# A nanobody against the phage tail tube protein GTA-gp10

A loop glutamine, ringed by hydrogen bonds from the starting nanobody, marks this site on GTA-gp10, a phage tail tube protein from Pseudomonadota. All structures and binding outcomes here are computed from modelled interfaces, not measured.

Target: MMPEIVTDHAGRKLQLRRLGVVEQMRLFKALGPELSANEAYMRGAMIGAAVAMIDGVPVPFPTNEATLEAVLERIGLGAMPAILAALQPPDDASLAAQAGN

Starting nanobody: EVQLVESGGGLVQPGGSLRLSCAASGFISLTSYLSWVRQAPGKGLEWVSYINLLTGTINYADSVKGRFTISRDNSKNTLYLQMNSLRAEDTASYYCARRSVFRPDFYVWGQGTLVTVSS

Modelled complex:
Amino acid sequence: MMPEIVTDHAGRKLQLRRLGVVEQMRLFKALGPELSANEAYMRGAMIGAAVAMIDGVPVPFPTNEATLEAVLERIGLGAMPAILAALQPPDDASLAAQAGN
Amino acid sequence: EVQLVESGGGLVQPGGSLRLSCAASGFISLTSYLSWVRQAPGKGLEWVSYINLLTGTINYADSVKGRFTISRDNSKNTLYLQMNSLRAEDTASYYCARRSVFRPDFYVWGQGTLVTVSS
């Protein structure tokens, strides 16, 4: 499956990377037990780590709190709606469509 | 590998309630959708509800809105479906399923639990 690309309101192209169990464990290690036990923080960390490129410029996978914060600053709050919308859809939307909504 | 096991099904009269459980045997990443899907005897699959663990979004089929509630308990690695005001048309085998937010190519399914709503 090809990585998904989203366009934010400023016209930037954000390429997403696939994240799984290994990536979540890497973030647990990078953030330590206190931050990784915070589910809301971990959701933000996972969403930030999902961005692989911005306008063709690579975004490194975060290795600690400081590098995660730097990634989130590059992404910015203005791009979050586009990223979150992209994380809703794929094949569960077809299952949801069976509900007649 | 994750395995899902449903429980809590049984025979109930119309208007009654049941709570279904789906116990996961392995780690479930925050990049998951967890779903309830049902199949009435001799019929196709009908989705019932899902929760997107990454975004927190919850959705229901129109046929169950207001009567069914999906929830989960992270500490027990368990997904729930509270079913109230049950009707005969809710009779089905109920399955929980897990899919990745980033890998649309894969569902992990449980074995199902039978719910029969009959007078």

Numbering is sequential along each chain, not by an antibody scheme. The glutamine is target Q88, held by binder N52, T55 and T57 in CDR2. Nearby, binder L54 rests on target M46, I47 and L87, while CDR3 reaches target R18 and L19. Each trial is compared with the parent, the best design so far.

## The CDR loops around target R18, R43 and P89

Trial 1. What do the acidic replacements L53D and R103E do?

Result: Predicted affinity is lower, and the parent stays. In the parent, the backbone of binder L53 hydrogen-bonds to target R43, and binder R103 lies against the like-charged target R18. Acids look suited to both arginines, but the variant cannot be placed reliably, and neither replacement can be blamed alone.

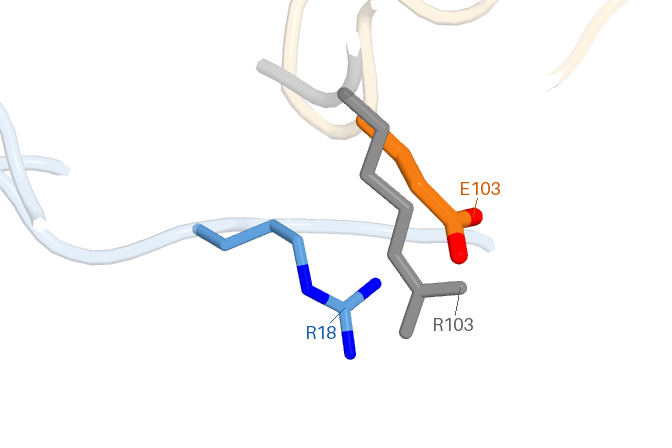
R103E beside target R18, with the variant laid onto the parent's pose, the old side chain gray, the new one orange and the target blue. The close-ups each come from a single predicted structure, whose polar contacts are dashed; only those that persist from model to model count as bonds in the text.

Trial 2. How does S100D in CDR3 fare?

Result: Predicted affinity is higher, and S100D is carried forward. Neither serine nor aspartate holds a steady target contact here. Elsewhere, binder T31 gains a hydrogen bond to target Q24 and binder T55 meets target L87, while binder F27 leaves target V21 and Q24 and binder L30 loses its backbone bond to Q24. The benefit may be indirect, through how the loops settle.

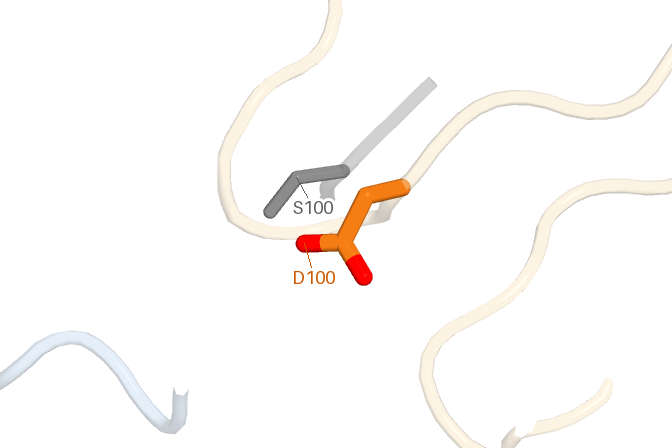
S100D, with no target residue close enough to draw.

Trial 3. What follows from R99N, also in CDR3?

Result: The variant has lower predicted affinity and is set aside. Binder R99 lies against target P89 and L95, whereas the asparagine variant has no dependable pose. Arginine's long hydrocarbon stem can cover nonpolar surface, which a short, polar asparagine probably cannot reach.

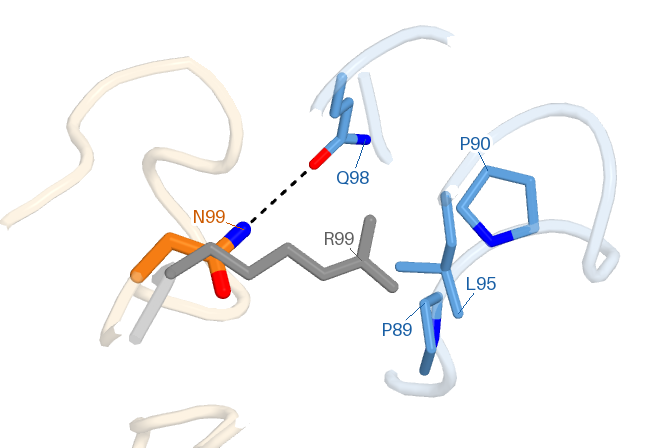
R99N with target P89, P90, L95 and Q98.

Trial 4. What happens when Y33L in CDR1 is paired with R103E?

Result: The pair gives higher predicted affinity, and both enter the parent. Binder Y33 hydrogen-bonds to the target backbone at L87 and Q88 and touches Q88 and P89; leucine keeps only the nonpolar P89 contact. Binder E103 just grazes target R18 and G20, but the like-charge pairing with R18 is gone. Target L95 now meets binder Y50 instead of R99. Relief of repulsion may help, although the replacements' effects are not separated.

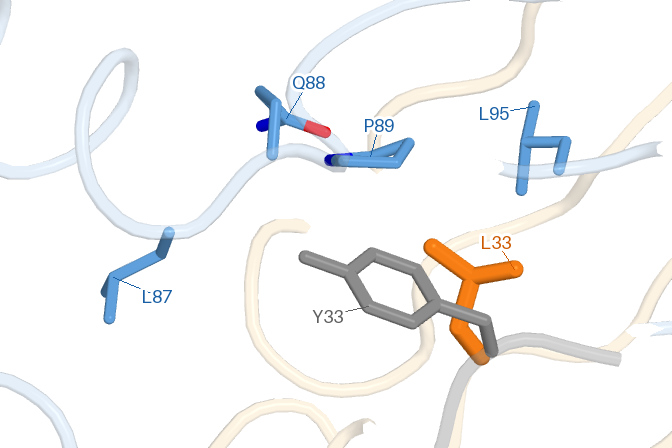
Y33L with target L87, Q88, P89 and L95.

## The target helices and the groove beside L19

Trial 5. What is the effect of S29P in CDR1 with L53M in CDR2?

Result: Predicted affinity is about the same, so neither is kept. Proline lacks the hydroxyl of binder S29, and the hydrogen bond to target Q24 disappears, as does that between binder Y50 and target Q88. Binder M53 makes a backbone hydrogen bond to target R43, which L53 only brushes in this parent. These changes may offset one another or simply matter little.

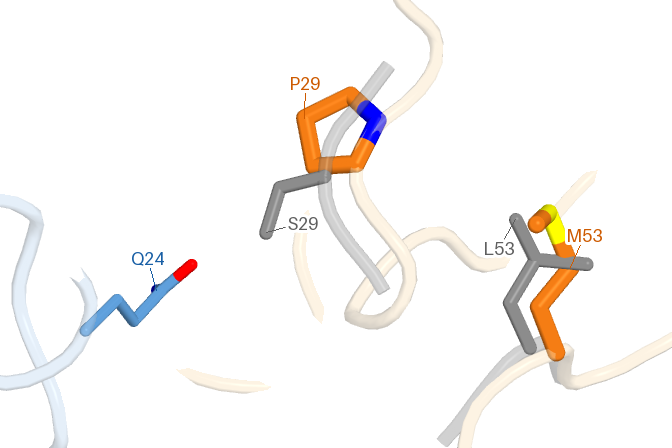
L53M and S29P, shown with target Q24.

Trial 6. How does F102L in CDR3 compare with the parent?

Result: There is little change in predicted affinity, and the parent stands. Binder F102 sits among target R18, L19, A50 and L87. The smaller leucine touches target L19 and M46 and forms a backbone-to-backbone hydrogen bond with L19. Among other shifts, binder D100 bonds to target Q24, while binder L30 and R72 lose their contacts with target E39. The groove seems to accept either hydrophobic side chain.

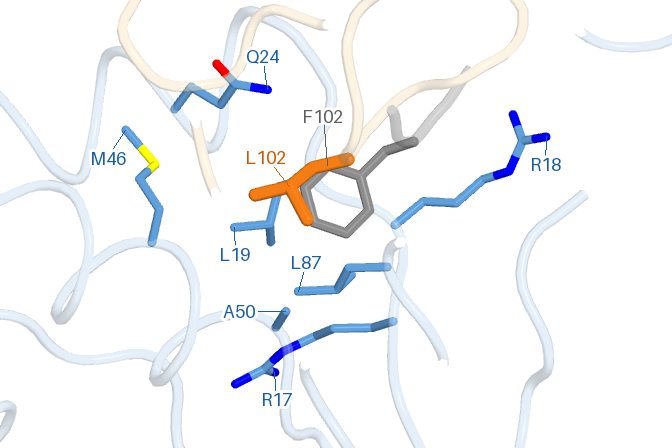
F102L among target R17, R18, L19, Q24, M46, A50 and L87.

Trial 7. What does T55W do in CDR2?

Result: Predicted affinity is far lower, so threonine stays. Binder T55 fits against target L84 and L87 while hydrogen-bonding to Q88, a double role suited to its methyl and hydroxyl groups. No convincing pose emerges with tryptophan, which is probably too bulky for this spot.

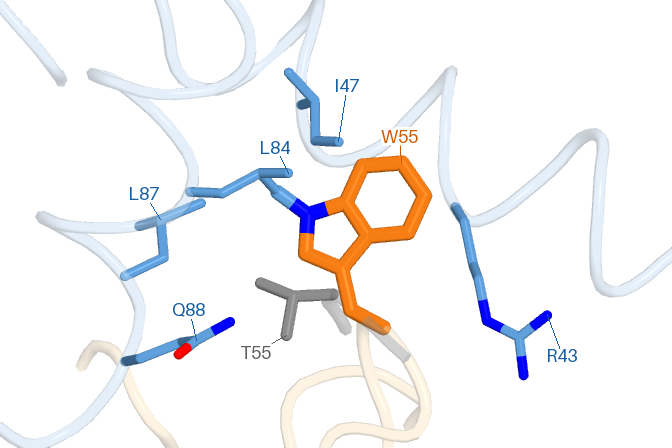
T55W with target R43, I47, L84, L87 and Q88.

Trial 8. What comes of combining F102Y and Y107L in CDR3?

Result: This combination is lower in predicted affinity and is dropped. Binder Y102 keeps target R18, L19 and L87, trades A50 for M2, and adds a backbone hydrogen bond to R18. Binder L107 rests on target Q98, where tyrosine only skims L95 and Q98, and binder L54 loses target I47. A hydroxyl may be costly in the largely nonpolar groove, but this pair cannot establish that.

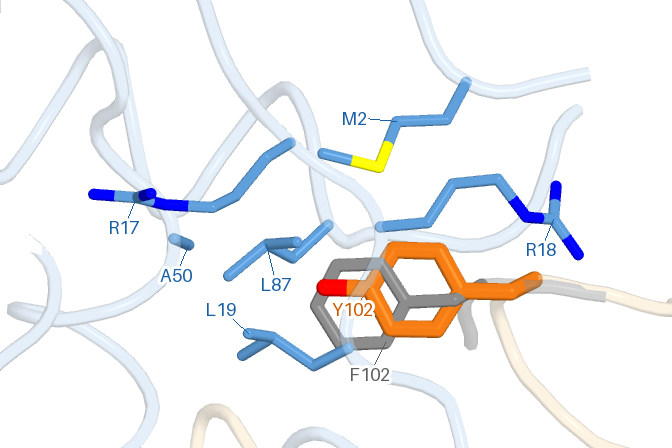
F102Y among target M2, R17, R18, L19, A50 and L87.

## Nonpolar patches from target M42 to L95

Trial 9. How does the design respond to L53M with Y107E?

Result: Predicted affinity comes out lower, leaving the parent in place. Binder M53 again bonds through its backbone to target R43. Binder E107 loses tyrosine's light touch on target L95 and Q98, which binder F106 now contacts. Since L53M is tolerated in trial 5, a charge near the nonpolar L95 is the likelier cause, though Y107E is not tested alone.

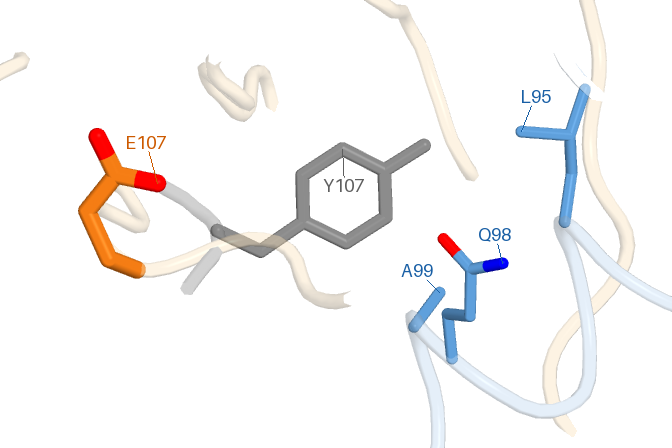
Y107E with target L95, Q98 and A99.

Trial 10. What if L54F in CDR2 accompanies F102V?

Result: Predicted affinity is much lower, and neither is kept. In the parent, binder L54 covers target M46, I47 and L87, and binder F102 fills the adjoining groove. The variant's placement is uncertain. Both replacements remain hydrophobic, which suggests a mismatch of shape at one position or both.

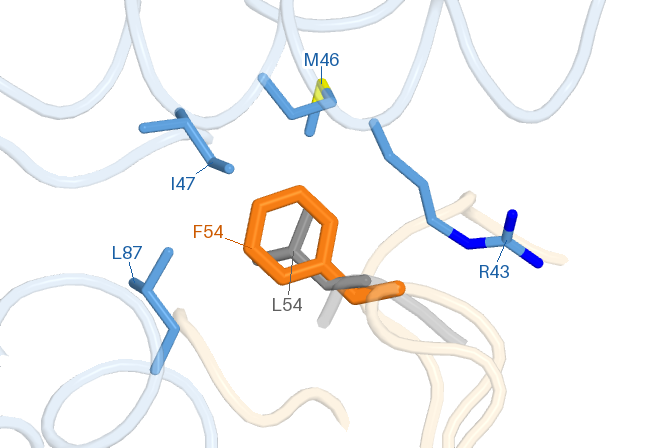
L54F with target R43, M46, I47 and L87.

Trial 11. What do L33I and T55M do together?

Result: They give far lower predicted affinity and are discarded. The parent's L33 touches target P89, and its T55 engages target L84, L87 and Q88; the variant yields no trustworthy pose for comparison. Methionine, like tryptophan, is larger than threonine and lacks its hydroxyl, but the altered branching at binder position 33 could also contribute.

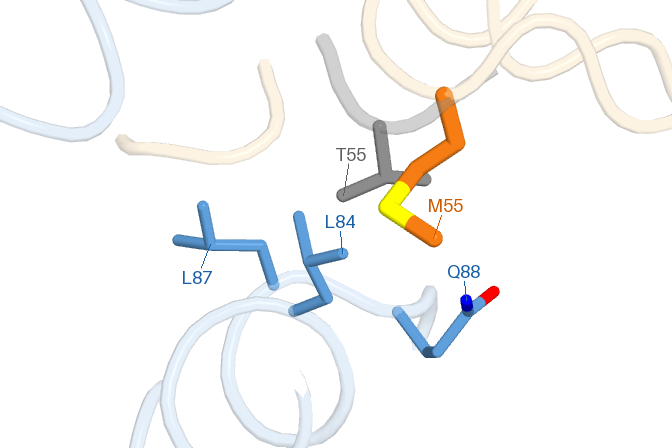
T55M with target L84, L87 and Q88.

Trial 12. How do the serine replacements L30S and E103S fare?

Result: Predicted affinity is far lower than that of the parent, which stays. Binder L30 leans on target E39 and M42, whereas binder E103 hardly reaches target R18 and G20. The variant cannot be positioned with confidence. Losing leucine's nonpolar bulk against the helix is a plausible cause, though E103S may share the responsibility.

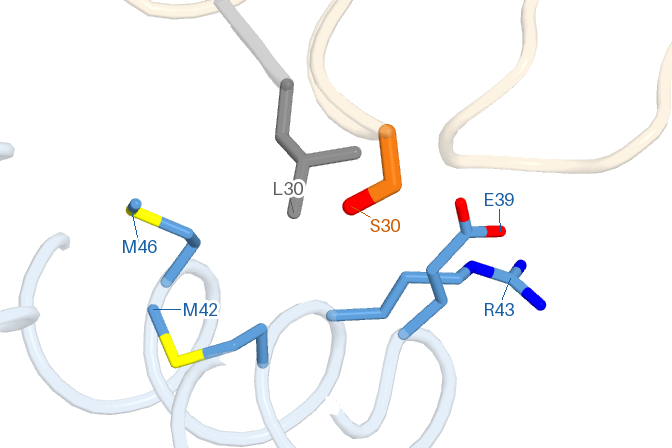
L30S with target E39, M42, R43 and M46.

## The CDR3 tip and the rim of the site

Trial 13. What happens when F102L is joined by D105P?

Result: Predicted affinity is higher, and this variant becomes the parent. Binder L102 repeats its backbone bond to target L19 and its contacts with L19 and M46. Binder D105 has no steady target contact, and P105 only grazes target Q98. As in trial 6, binder L54, D100 and E103 gain contacts with target R43, Q24 and G20, respectively. Because F102L alone makes little difference, D105P appears to tip the balance in this pairing, perhaps by stiffening CDR3.

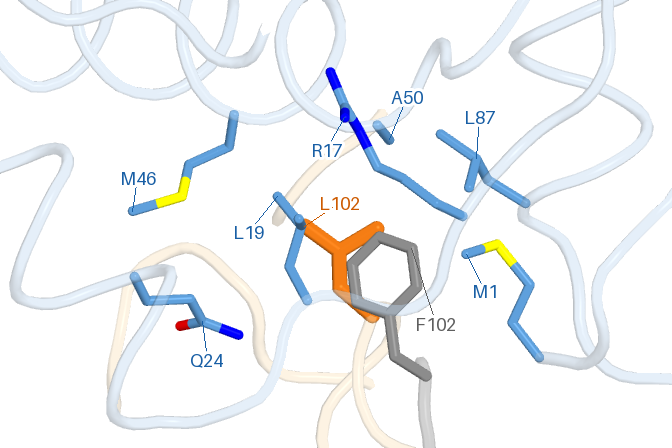
F102L among target M1, R17, L19, Q24, M46, A50 and L87.

Trial 14. What does P104G do in the same loop?

Result: Predicted affinity is essentially unchanged, and proline stays. Binder P104 lightly touches target M1 and R18, and glycine brushes only R18. The backbone of binder E103 gains hydrogen bonds to target R18 and L19. Glycine's freedom may permit these bonds while making the loop costlier to order.

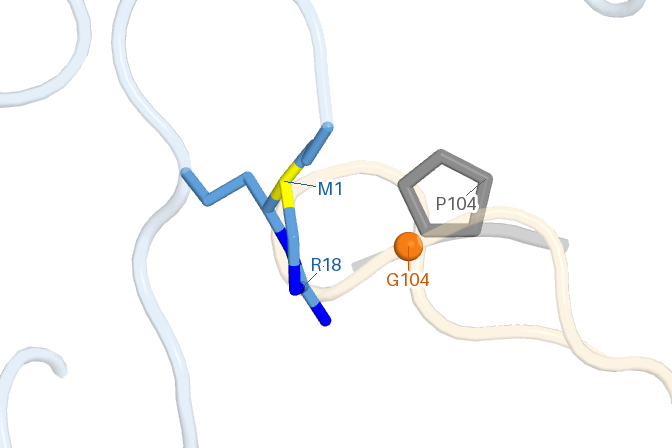
P104G beside target M1 and R18.

Trial 15. How does L102Y compare with the parent?

Result: Tyrosine gives far lower predicted affinity and is not kept. It contacts target M2, R18, L19 and L87, but gives up leucine's backbone bond to L19 and its contact with M46. CDR1 contacts shift too, with binder T31 losing target Q24 and M46 as binder S29 and L30 take over. Since phenylalanine does about as well as leucine without that backbone bond, the added hydroxyl is a likelier problem than the ring.

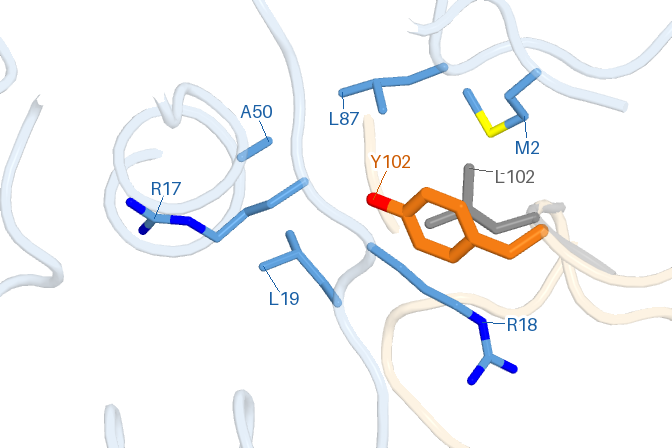
L102Y among target M2, R17, R18, L19, A50 and L87, with the parent laid onto the new pose.

Trial 16. What about L102V?

Result: Predicted affinity is again much lower, so leucine remains. No reliable pose shows whether the contacts with target L19 and M46 survive. Valine is shorter than leucine or phenylalanine and branches next to the backbone, so it may underfill the groove.

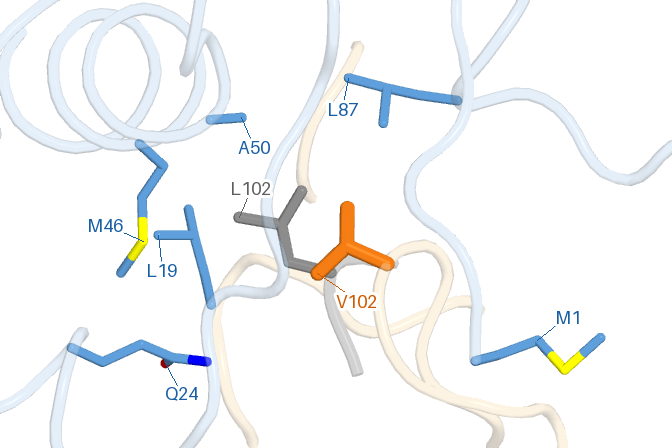
L102V with target M1, L19, Q24, M46, A50 and L87.

Trial 17. What follows from G56E in CDR2 together with P104G?

Result: Predicted affinity holds about level, and the parent is retained. Binder G56 has no steady contact, whereas E56 lies along target R43 and forms a salt bridge. Binder G104 again just skims target R18, and binder T57 stops packing against target Q88. With P104G neutral alone, the salt bridge seems to add little, possibly because water competes for both charges.

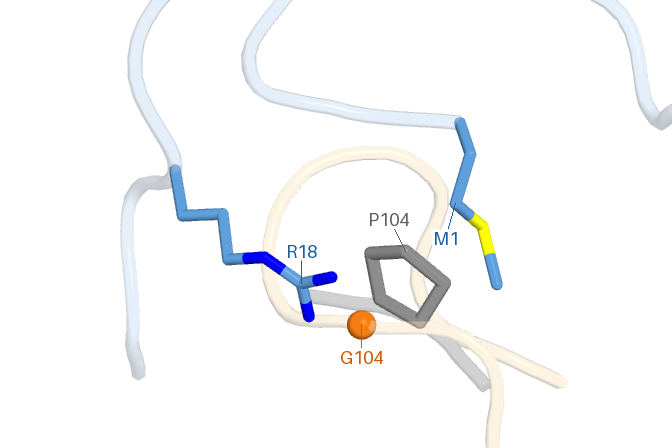
P104G, shown with target M1 and R18.

## The whole interface

The best design is that of trial 13, carrying Y33L, S100D, F102L, R103E and D105P. Its predicted affinity is far higher than the starting nanobody's, and its interface is modelled with moderate confidence.

Final nanobody: EVQLVESGGGLVQPGGSLRLSCAASGFISLTSLLSWVRQAPGKGLEWVSYINLLTGTINYADSVKGRFTISRDNSKNTLYLQMNSLRAEDTASYYCARRDVLEPPFYVWGQGTLVTVSS

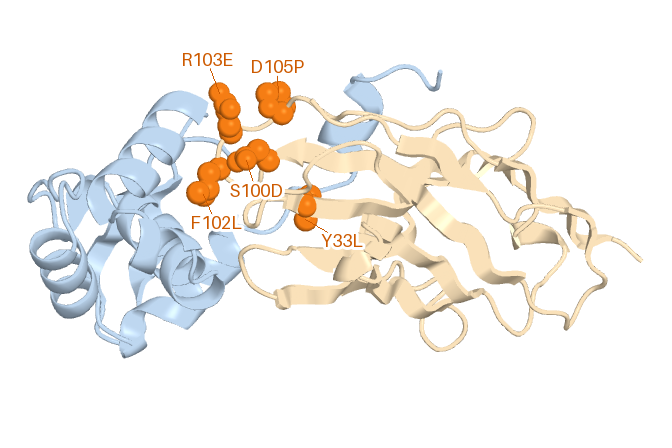
The final complex, with the target pale blue, the binder pale orange and side chains that differ from the start as orange spheres.

The predictions favor a binder that surrounds target Q88 with hydrogen bonds, here from Y50, N52, T55 and T57, with a compact threonine at 55 also touching target L84 and L87. They favor nonpolar cover nearby: binder L30 on target M42 and R43, L54 on R43 and I47, and L33 on P89, although these positions are only changed in pairs. Binder V37, W47, Y107 and W109 gather around target L95.

In CDR3, the predictions favor leucine or phenylalanine at 102 against target L19, aspartate at 100, and proline at 105 alongside L102. Glutamate at 103, near target R18, is favored together with L33.

They argue against tyrosine or valine at 102, large side chains at 55 and asparagine at 99, and less certainly against serine at 30, phenylalanine at 54 and acids at 53 or 107. An extra hydrogen bond or salt bridge at the rim does not by itself bring higher predicted affinity.